Mutating a helical minibinder against a bacterial LEA-2 domain protein

The starting design is a 63-residue minibinder that lays two helices against a bacterial late embryogenesis abundant protein, described as LEA-2 subgroup domain-containing. The target sequence may represent just one domain of that protein.

Target: MNKKIGFLIGGIGLAIGGYAYYLKRQASKLEKLEYRFQNIEIDNIGLTNVKVRADIVINNPTDVKFTINSYNIDIKFKGTKIANVKKSGINTTLNPNGFATLPIEVQLDPLSVGENLLSVLVSNLAVGQSSETKWQFVGKITGRFGLLGFKNIDVNYSI

Starting design: MSPSQRRLIRRLKRELKVADARWQRLLARARRTKSPEDTDRAVAAFRIGYGVYYRLRAAQDAD

Folding the sequences together gives this model.
Amino acid sequence: MNKKIGFLIGGIGLAIGGYAYYLKRQASKLEKLEYRFQNIEIDNIGLTNVKVRADIVINNPTDVKFTINSYNIDIKFKGTKIANVKKSGINTTLNPNGFATLPIEVQLDPLSVGENLLSVLVSNLAVGQSSETKWQFVGKITGRFGLLGFKNIDVNYSI
Amino acid sequence: MSPSQRRLIRRLKRELKVADARWQRLLARARRTKSPEDTDRAVAAFRIGYGVYYRLRAAQDAD
């Protein structure tokens, strides 16, 4: 009786341990996700209300299906943080060998950004390229595999 | 708020509307021509409009 019960408990322990290892292995593939920020635009040109839009494009080069759960991204211009965007509960599917696009937008208070920095931002967006890297996106994207396979993907992207 | 402060805010709102219209016209021109000179004019108009907006917000926040 006790020998049979001990054998059964040991078998269940190995199955649980094997499954936990499998989940951990699949979730670790979240580190292989690639990201870029593109299509940065000023959407509103009023002096009292400046809106910036961009797209986060996430590429999954793995054979695992993930869900994108949340993001929390600081937007910097010329090294100064001008905004933060965050959203949770997104539940966007990221298929194996596929892409997902997450649109982001933020309202800027011109007085919080400051005249000098905002003038440079306006100039760059009005006429195009500068010789300097201007935009940075810094923060985290949270991906998920199953119910328990959460992992933060650190984002540090410059344009 | 005092009658004089109310008149100031109304004046600044009118000035902001004019400055915004000029800024938008010059920005649109700069985008069309892609000229450094037109960009400079648009930025200058932006700075003027920003100053009006700053003063308006300061007047509104004085309460």

The binder's first helix follows the target loop carrying I45 and L47 and reaches target V122 and A126. Its second helix runs along the mostly helical target segment from D109 to V127, where binder R47 and R57 form salt bridges with E115 and D109, respectively. All structures and outcomes here are model predictions, not experimental findings. Each round mutates the template, meaning the best binder design so far.

1. The first round introduces Q5R in the first helix, where the glutamine has no stable contact with the target. Predicted binding is essentially unchanged. The arginine finds no lasting partner either, which probably explains the result, and the starting design remains the template.

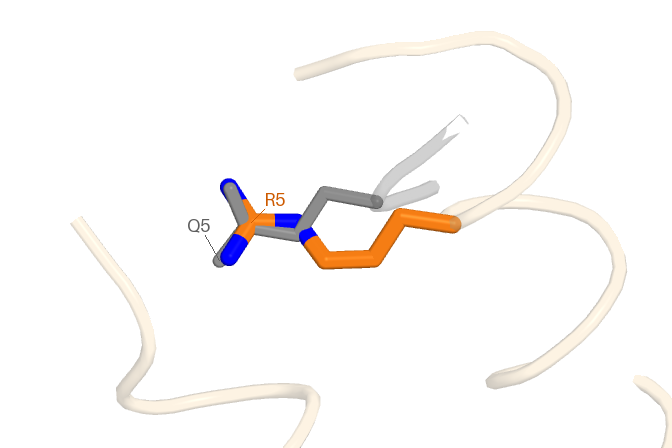
Q5R, with the old side chain in gray and the new in orange; target residues, blue in the close-ups, are too distant to be drawn here. Here and below, any dashes link polar atoms that lie close in one sampled model; some don't hold up in repeat predictions, and the text doesn't count them.

2. W23Y/F46N replaces two aromatic residues. Binder W23 hydrogen-bonds to the target's I45 backbone and touches L47 and V122, while binder F46 lies against target L47, L118 and S119. The pair is predicted to strengthen binding greatly and enters the template. Y23 keeps the tryptophan's contacts and adds packing against target I45 and G46, whereas N46 touches only V122. A closer fit of tyrosine to the loop may be responsible, but neither mutation is tested alone.

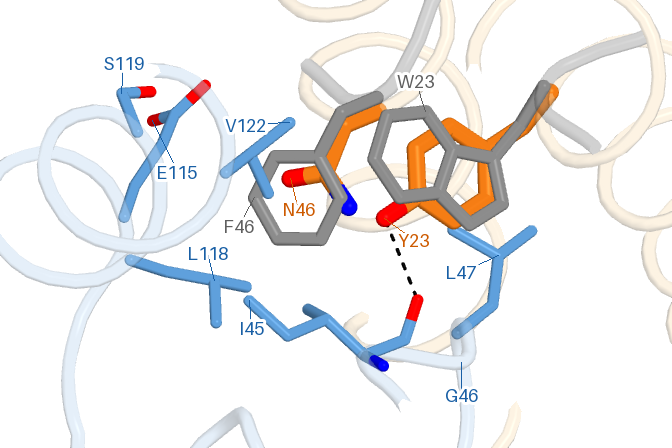
W23Y/F46N beside target I45, G46, L47, L118 and V122.

3. N46F/Y53A changes the asparagine touching target V122 and a tyrosine resting on target T48, P110 and L111. This design is predicted to bind better, and both mutations carry forward. The restored F46 spans target I45, L47, L118 and V122, while A53 only grazes L47 and L111. Filling the hydrophobic patch and reducing bulk at position 53 could each contribute.

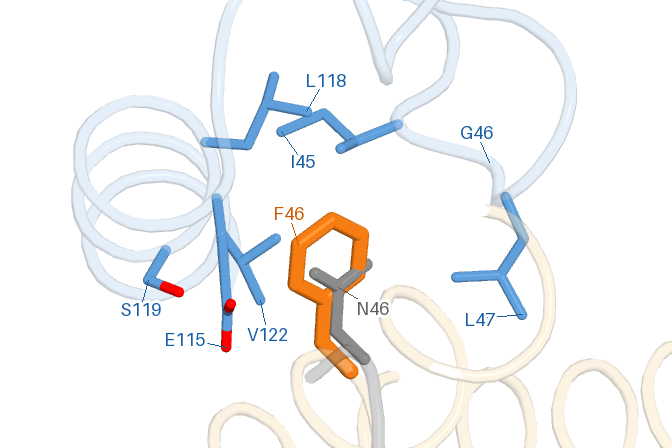
N46F with target I45, L47, L118 and V122.

4. L16R/F46R puts arginines in place of a leucine touching target L47 and the phenylalanine touching target I45, L47, L118 and V122. The variant is predicted to bind far worse and is dropped. It cannot be placed reliably on the target, so its contacts are unknown. Burying charge against nonpolar side chains is a plausible cost at either position.

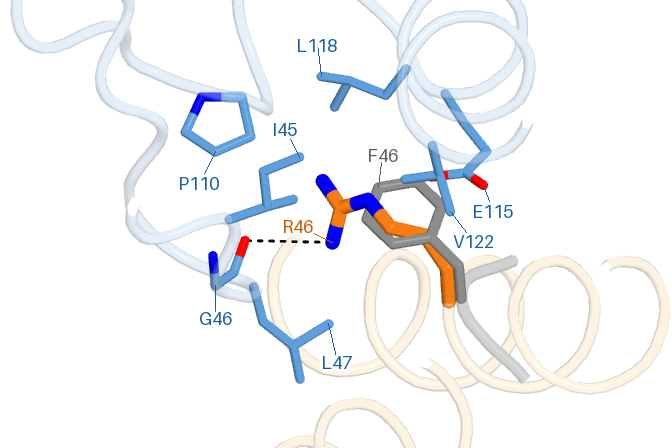
F46R with target I45, L47, E115, L118 and V122.

5. G49A adds a methyl group in the second helix, where the glycine scarcely reaches target L47. The mutation is predicted to strengthen binding and joins the template. A49 now sits against L47; elsewhere, binder Q24 gains a hydrogen bond to target N44, and binder R31 to the backbone of target D43. Alanine probably fills a small gap, and it may also steady the helix.

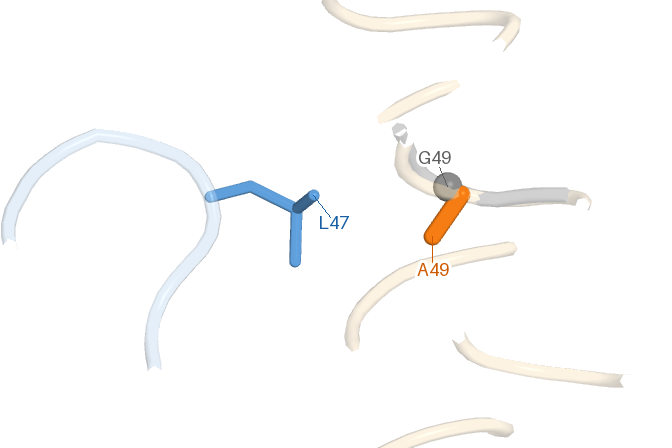
G49A beside target L47.

6. F46S substitutes a small polar residue for the ring that contacts target L47, L118, S119 and V122. It is predicted to weaken binding sharply, so the template keeps F46. Serine reaches only V122, and binder R31 and R47 lose their hydrogen bonds to target D43 and N116. The likely cause is that much of the hydrophobic patch is left uncovered.

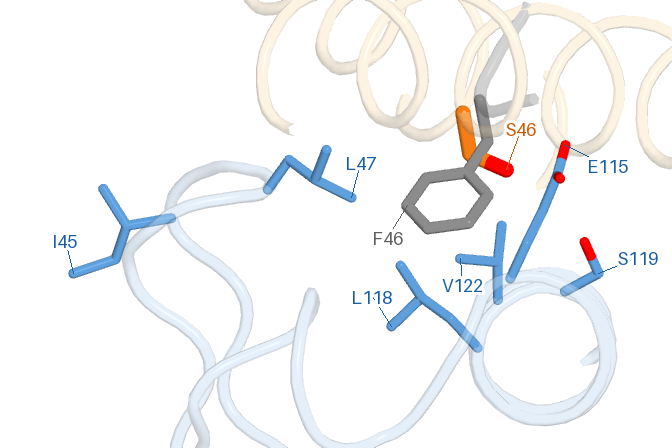
F46S with target L47, L118, S119 and V122.

7. L27F/R57N alters a leucine touching target A126 and the arginine that pairs with target D109 and rests on L111. Predicted binding is far weaker, and neither mutation is kept. F27 contacts target V122, L125 and A126, but binder Q24 and R31 lose hydrogen bonds to the target loop. N57 retains the L111 contact without the salt bridge. Crowding by the ring, the missing charge pair or both may be responsible.

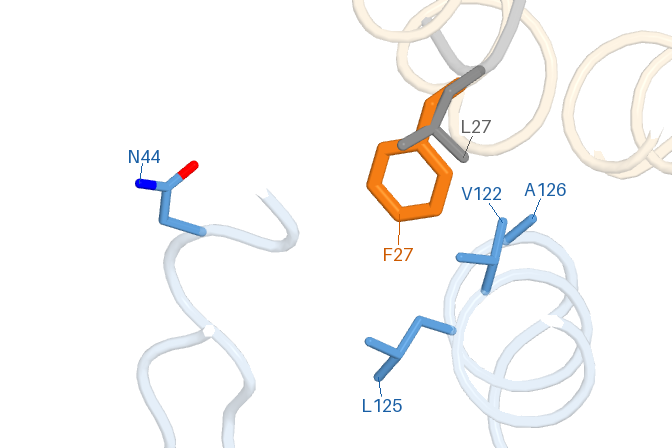
L27F with target N44, V122, L125 and A126.

8. L27V shortens the leucine that meets target A126. This variant is predicted to bind much worse, leaving the template unchanged. Valine merely brushes target V122, and the hydrogen bond from binder Q24 to target N44 disappears. Leucine's reach and shape seem to matter, and a β-branched residue is also less suited to a helix.

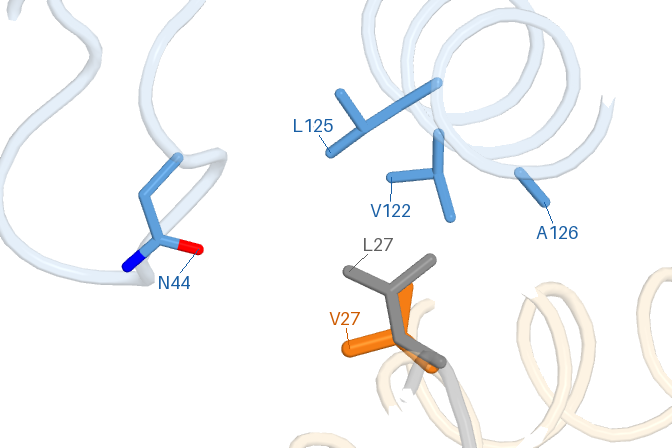
L27V with target N44, V122, L125 and A126.

9. L16K/Y54D introduces charges at positions that lie against target L47 and L111, respectively. Together they are predicted to weaken binding and are set aside. K16 still contacts L47, presumably through its aliphatic stem, but D54 hardly reaches L111. Reduced cover of L111 is a reasonable explanation, although the lysine may share the cost.

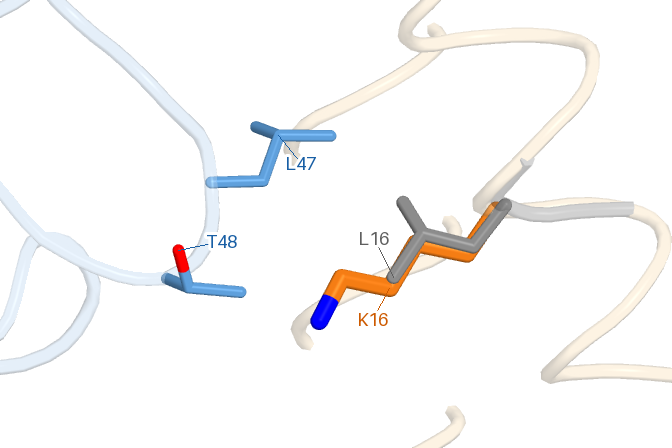
L16K beside target L47 and T48.

10. F46T exchanges the ring contacting target L47, L118, S119 and V122 for threonine. The design is predicted to bind far worse and is discarded. T46 still touches L47, L118 and V122, but binder Q24 and R31 lose their bonds to target N44 and D43. A small side chain can apparently border this patch without filling it as phenylalanine does.

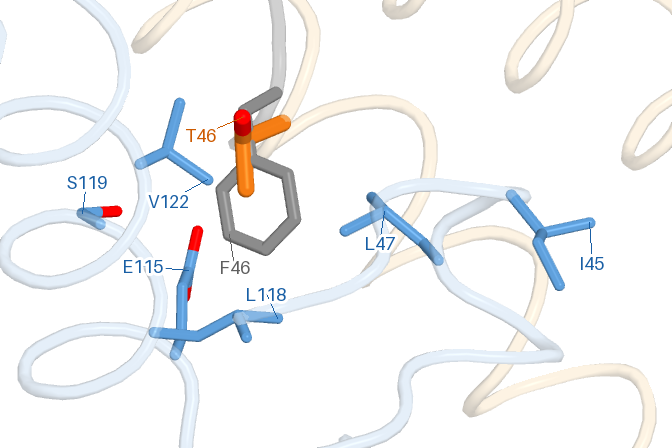
F46T with target L47, L118, S119 and V122.

11. L16I/A53Y reshapes the leucine on target L47 and restores tyrosine where alanine lightly touches target L47 and L111. The combination is predicted to weaken binding greatly, and the template stands. I16 keeps its contact and Y53 meets target L47, P110 and L111, yet binder Q24, R31 and Y50 lose hydrogen bonds. The ring may shift how the binder sits, though its effect is not separated from that of isoleucine.

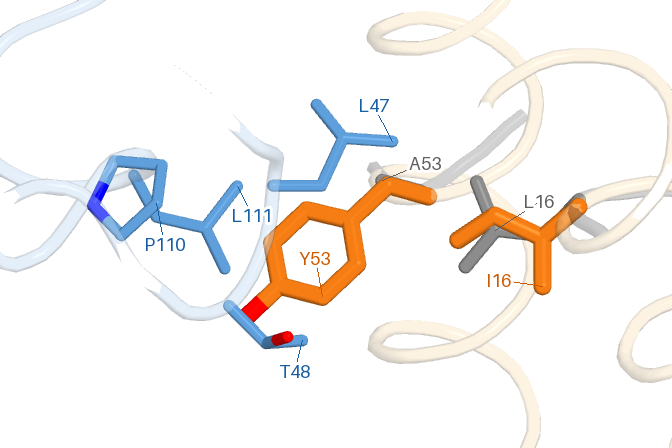
L16I/A53Y with target L47, T48, P110 and L111.

12. A53F alone enlarges the alanine that skims target L47 and L111. The result is predicted to bind worse, so alanine stays. F53 contacts target L47, P110 and L111, while binder D20 and A49 lose their packing against L47. The ring appears to gain its contacts at the expense of the surrounding fit.

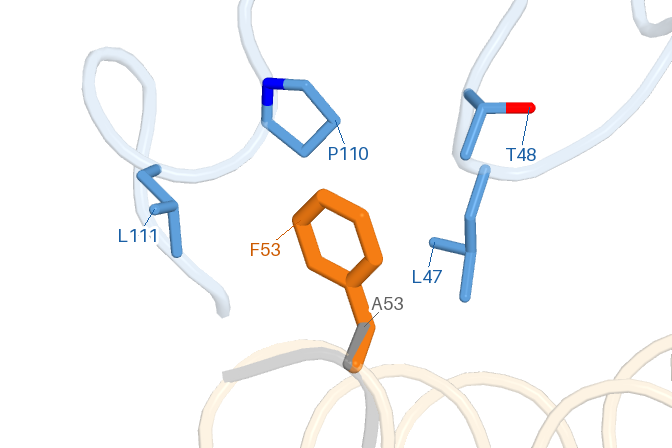
A53F with target L47, T48, P110 and L111.

13. L27I/F46E replaces the leucine on target A126 and the ring on target L47, L118, S119 and V122. Weaker binding is predicted, and the pair is not retained. I27 shifts to target I45 and V122, while E46 leaves L47 and V122 and lies near the like-charged target E115. Repulsion and lost packing probably contribute. The contacts do not explain why the penalty is milder than for L27V, F46S or F46T.

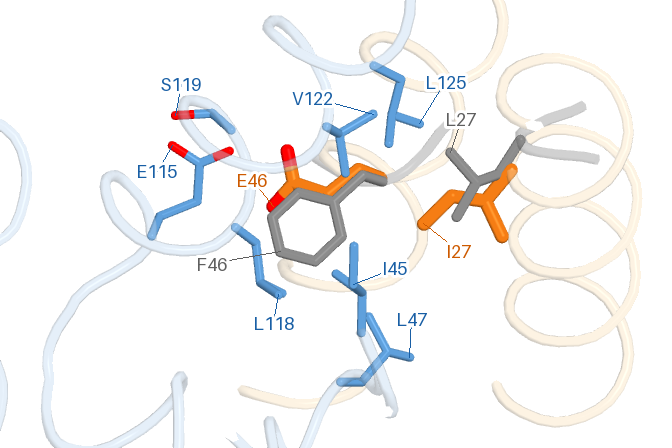
L27I/F46E with target I45, L47, E115, L118, S119 and V122.

14. R31Y/A53K changes an arginine that bonds to the target's D43 backbone and lies across L125 and A126, along with the alanine near target L47 and L111. This variant is predicted to bind much worse and is rejected. Y31 loses the hydrogen bond and most of the packing. K53 bonds to the target's L47 backbone, but binder Y50 loses its bond to L111. Both the loss of arginine's reach and the added bulk at 53 could be costly.

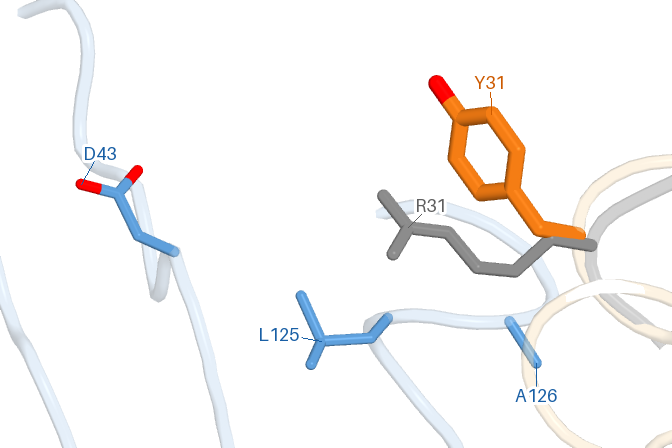
R31Y with target D43, L125 and A126.

15. R47Q/Y50L alters the middle of the second helix. Binder R47 pairs with target E115 and hydrogen-bonds to N116, while binder Y50 bonds to the backbone of target L111 and E115 and also touches G114 and L118. The mutations are predicted to weaken binding severely and are not adopted. No reliable bound arrangement emerges, suggesting that one or both original residues help to orient the binder.

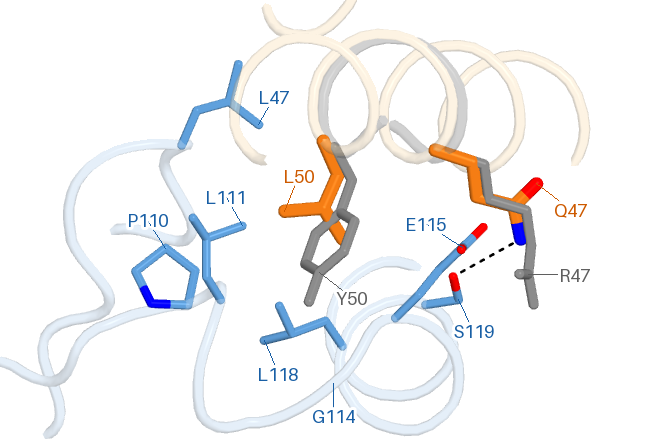
R47Q/Y50L with target L111, G114, E115 and L118.

16. R47E reverses the charge of the arginine that engages target E115 and N116. The design is predicted to bind worse, and the template retains R47. E47 finds a hydrogen bond to target S119 but stays close to E115. That bond probably cannot offset the exchange of a salt bridge for repulsion.

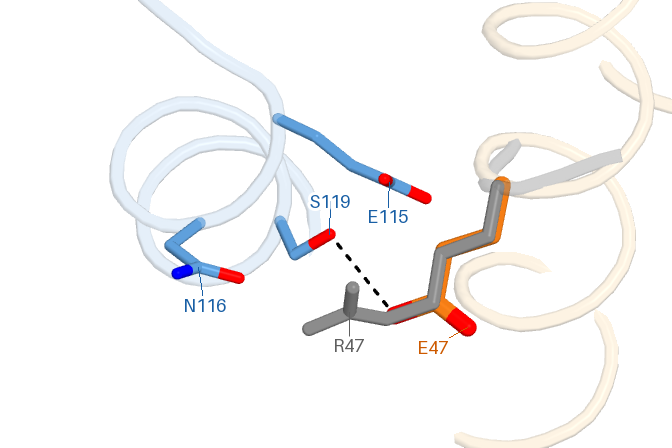
R47E with target E115, N116 and S119.

The best design overall is the template from round 5, which differs from the start by W23Y/G49A/Y53A. It is predicted to bind far better than the starting design, and its interface is modelled with confidence.

Final design: MSPSQRRLIRRLKRELKVADARYQRLLARARRTKSPEDTDRAVAAFRIAYGVAYRLRAAQDAD

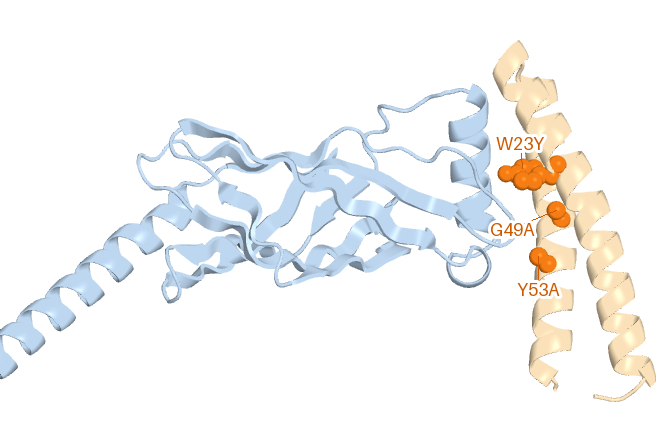
The final complex, with the target in pale blue, the binder in pale orange and side chains that differ from the start as orange spheres.

The predictions favor a binder that covers the target's hydrophobic surface with closely fitted side chains. Phenylalanine at binder position 46 spans target L47, L118 and V122, leucine at 27 reaches target A126, and alanine suits both 49 and 53 beside target L47. Binder Y23 bonds to the target's I45 backbone, while L16 and Y54 cover target L47 and L111, although the evidence for these three comes only from paired mutations.

Around this core, the favored design supplies polar partners: binder R47 for target E115, R57 for D109, Y50 for the backbone of L111 and E115, and Q24 and R31 for the loop at N44 and D43. Of these, only R47 is tested alone. The predictions argue against replacing F46 with a small or charged residue, shortening L27, adding bulk at 53, or placing an acidic side chain beside target E115.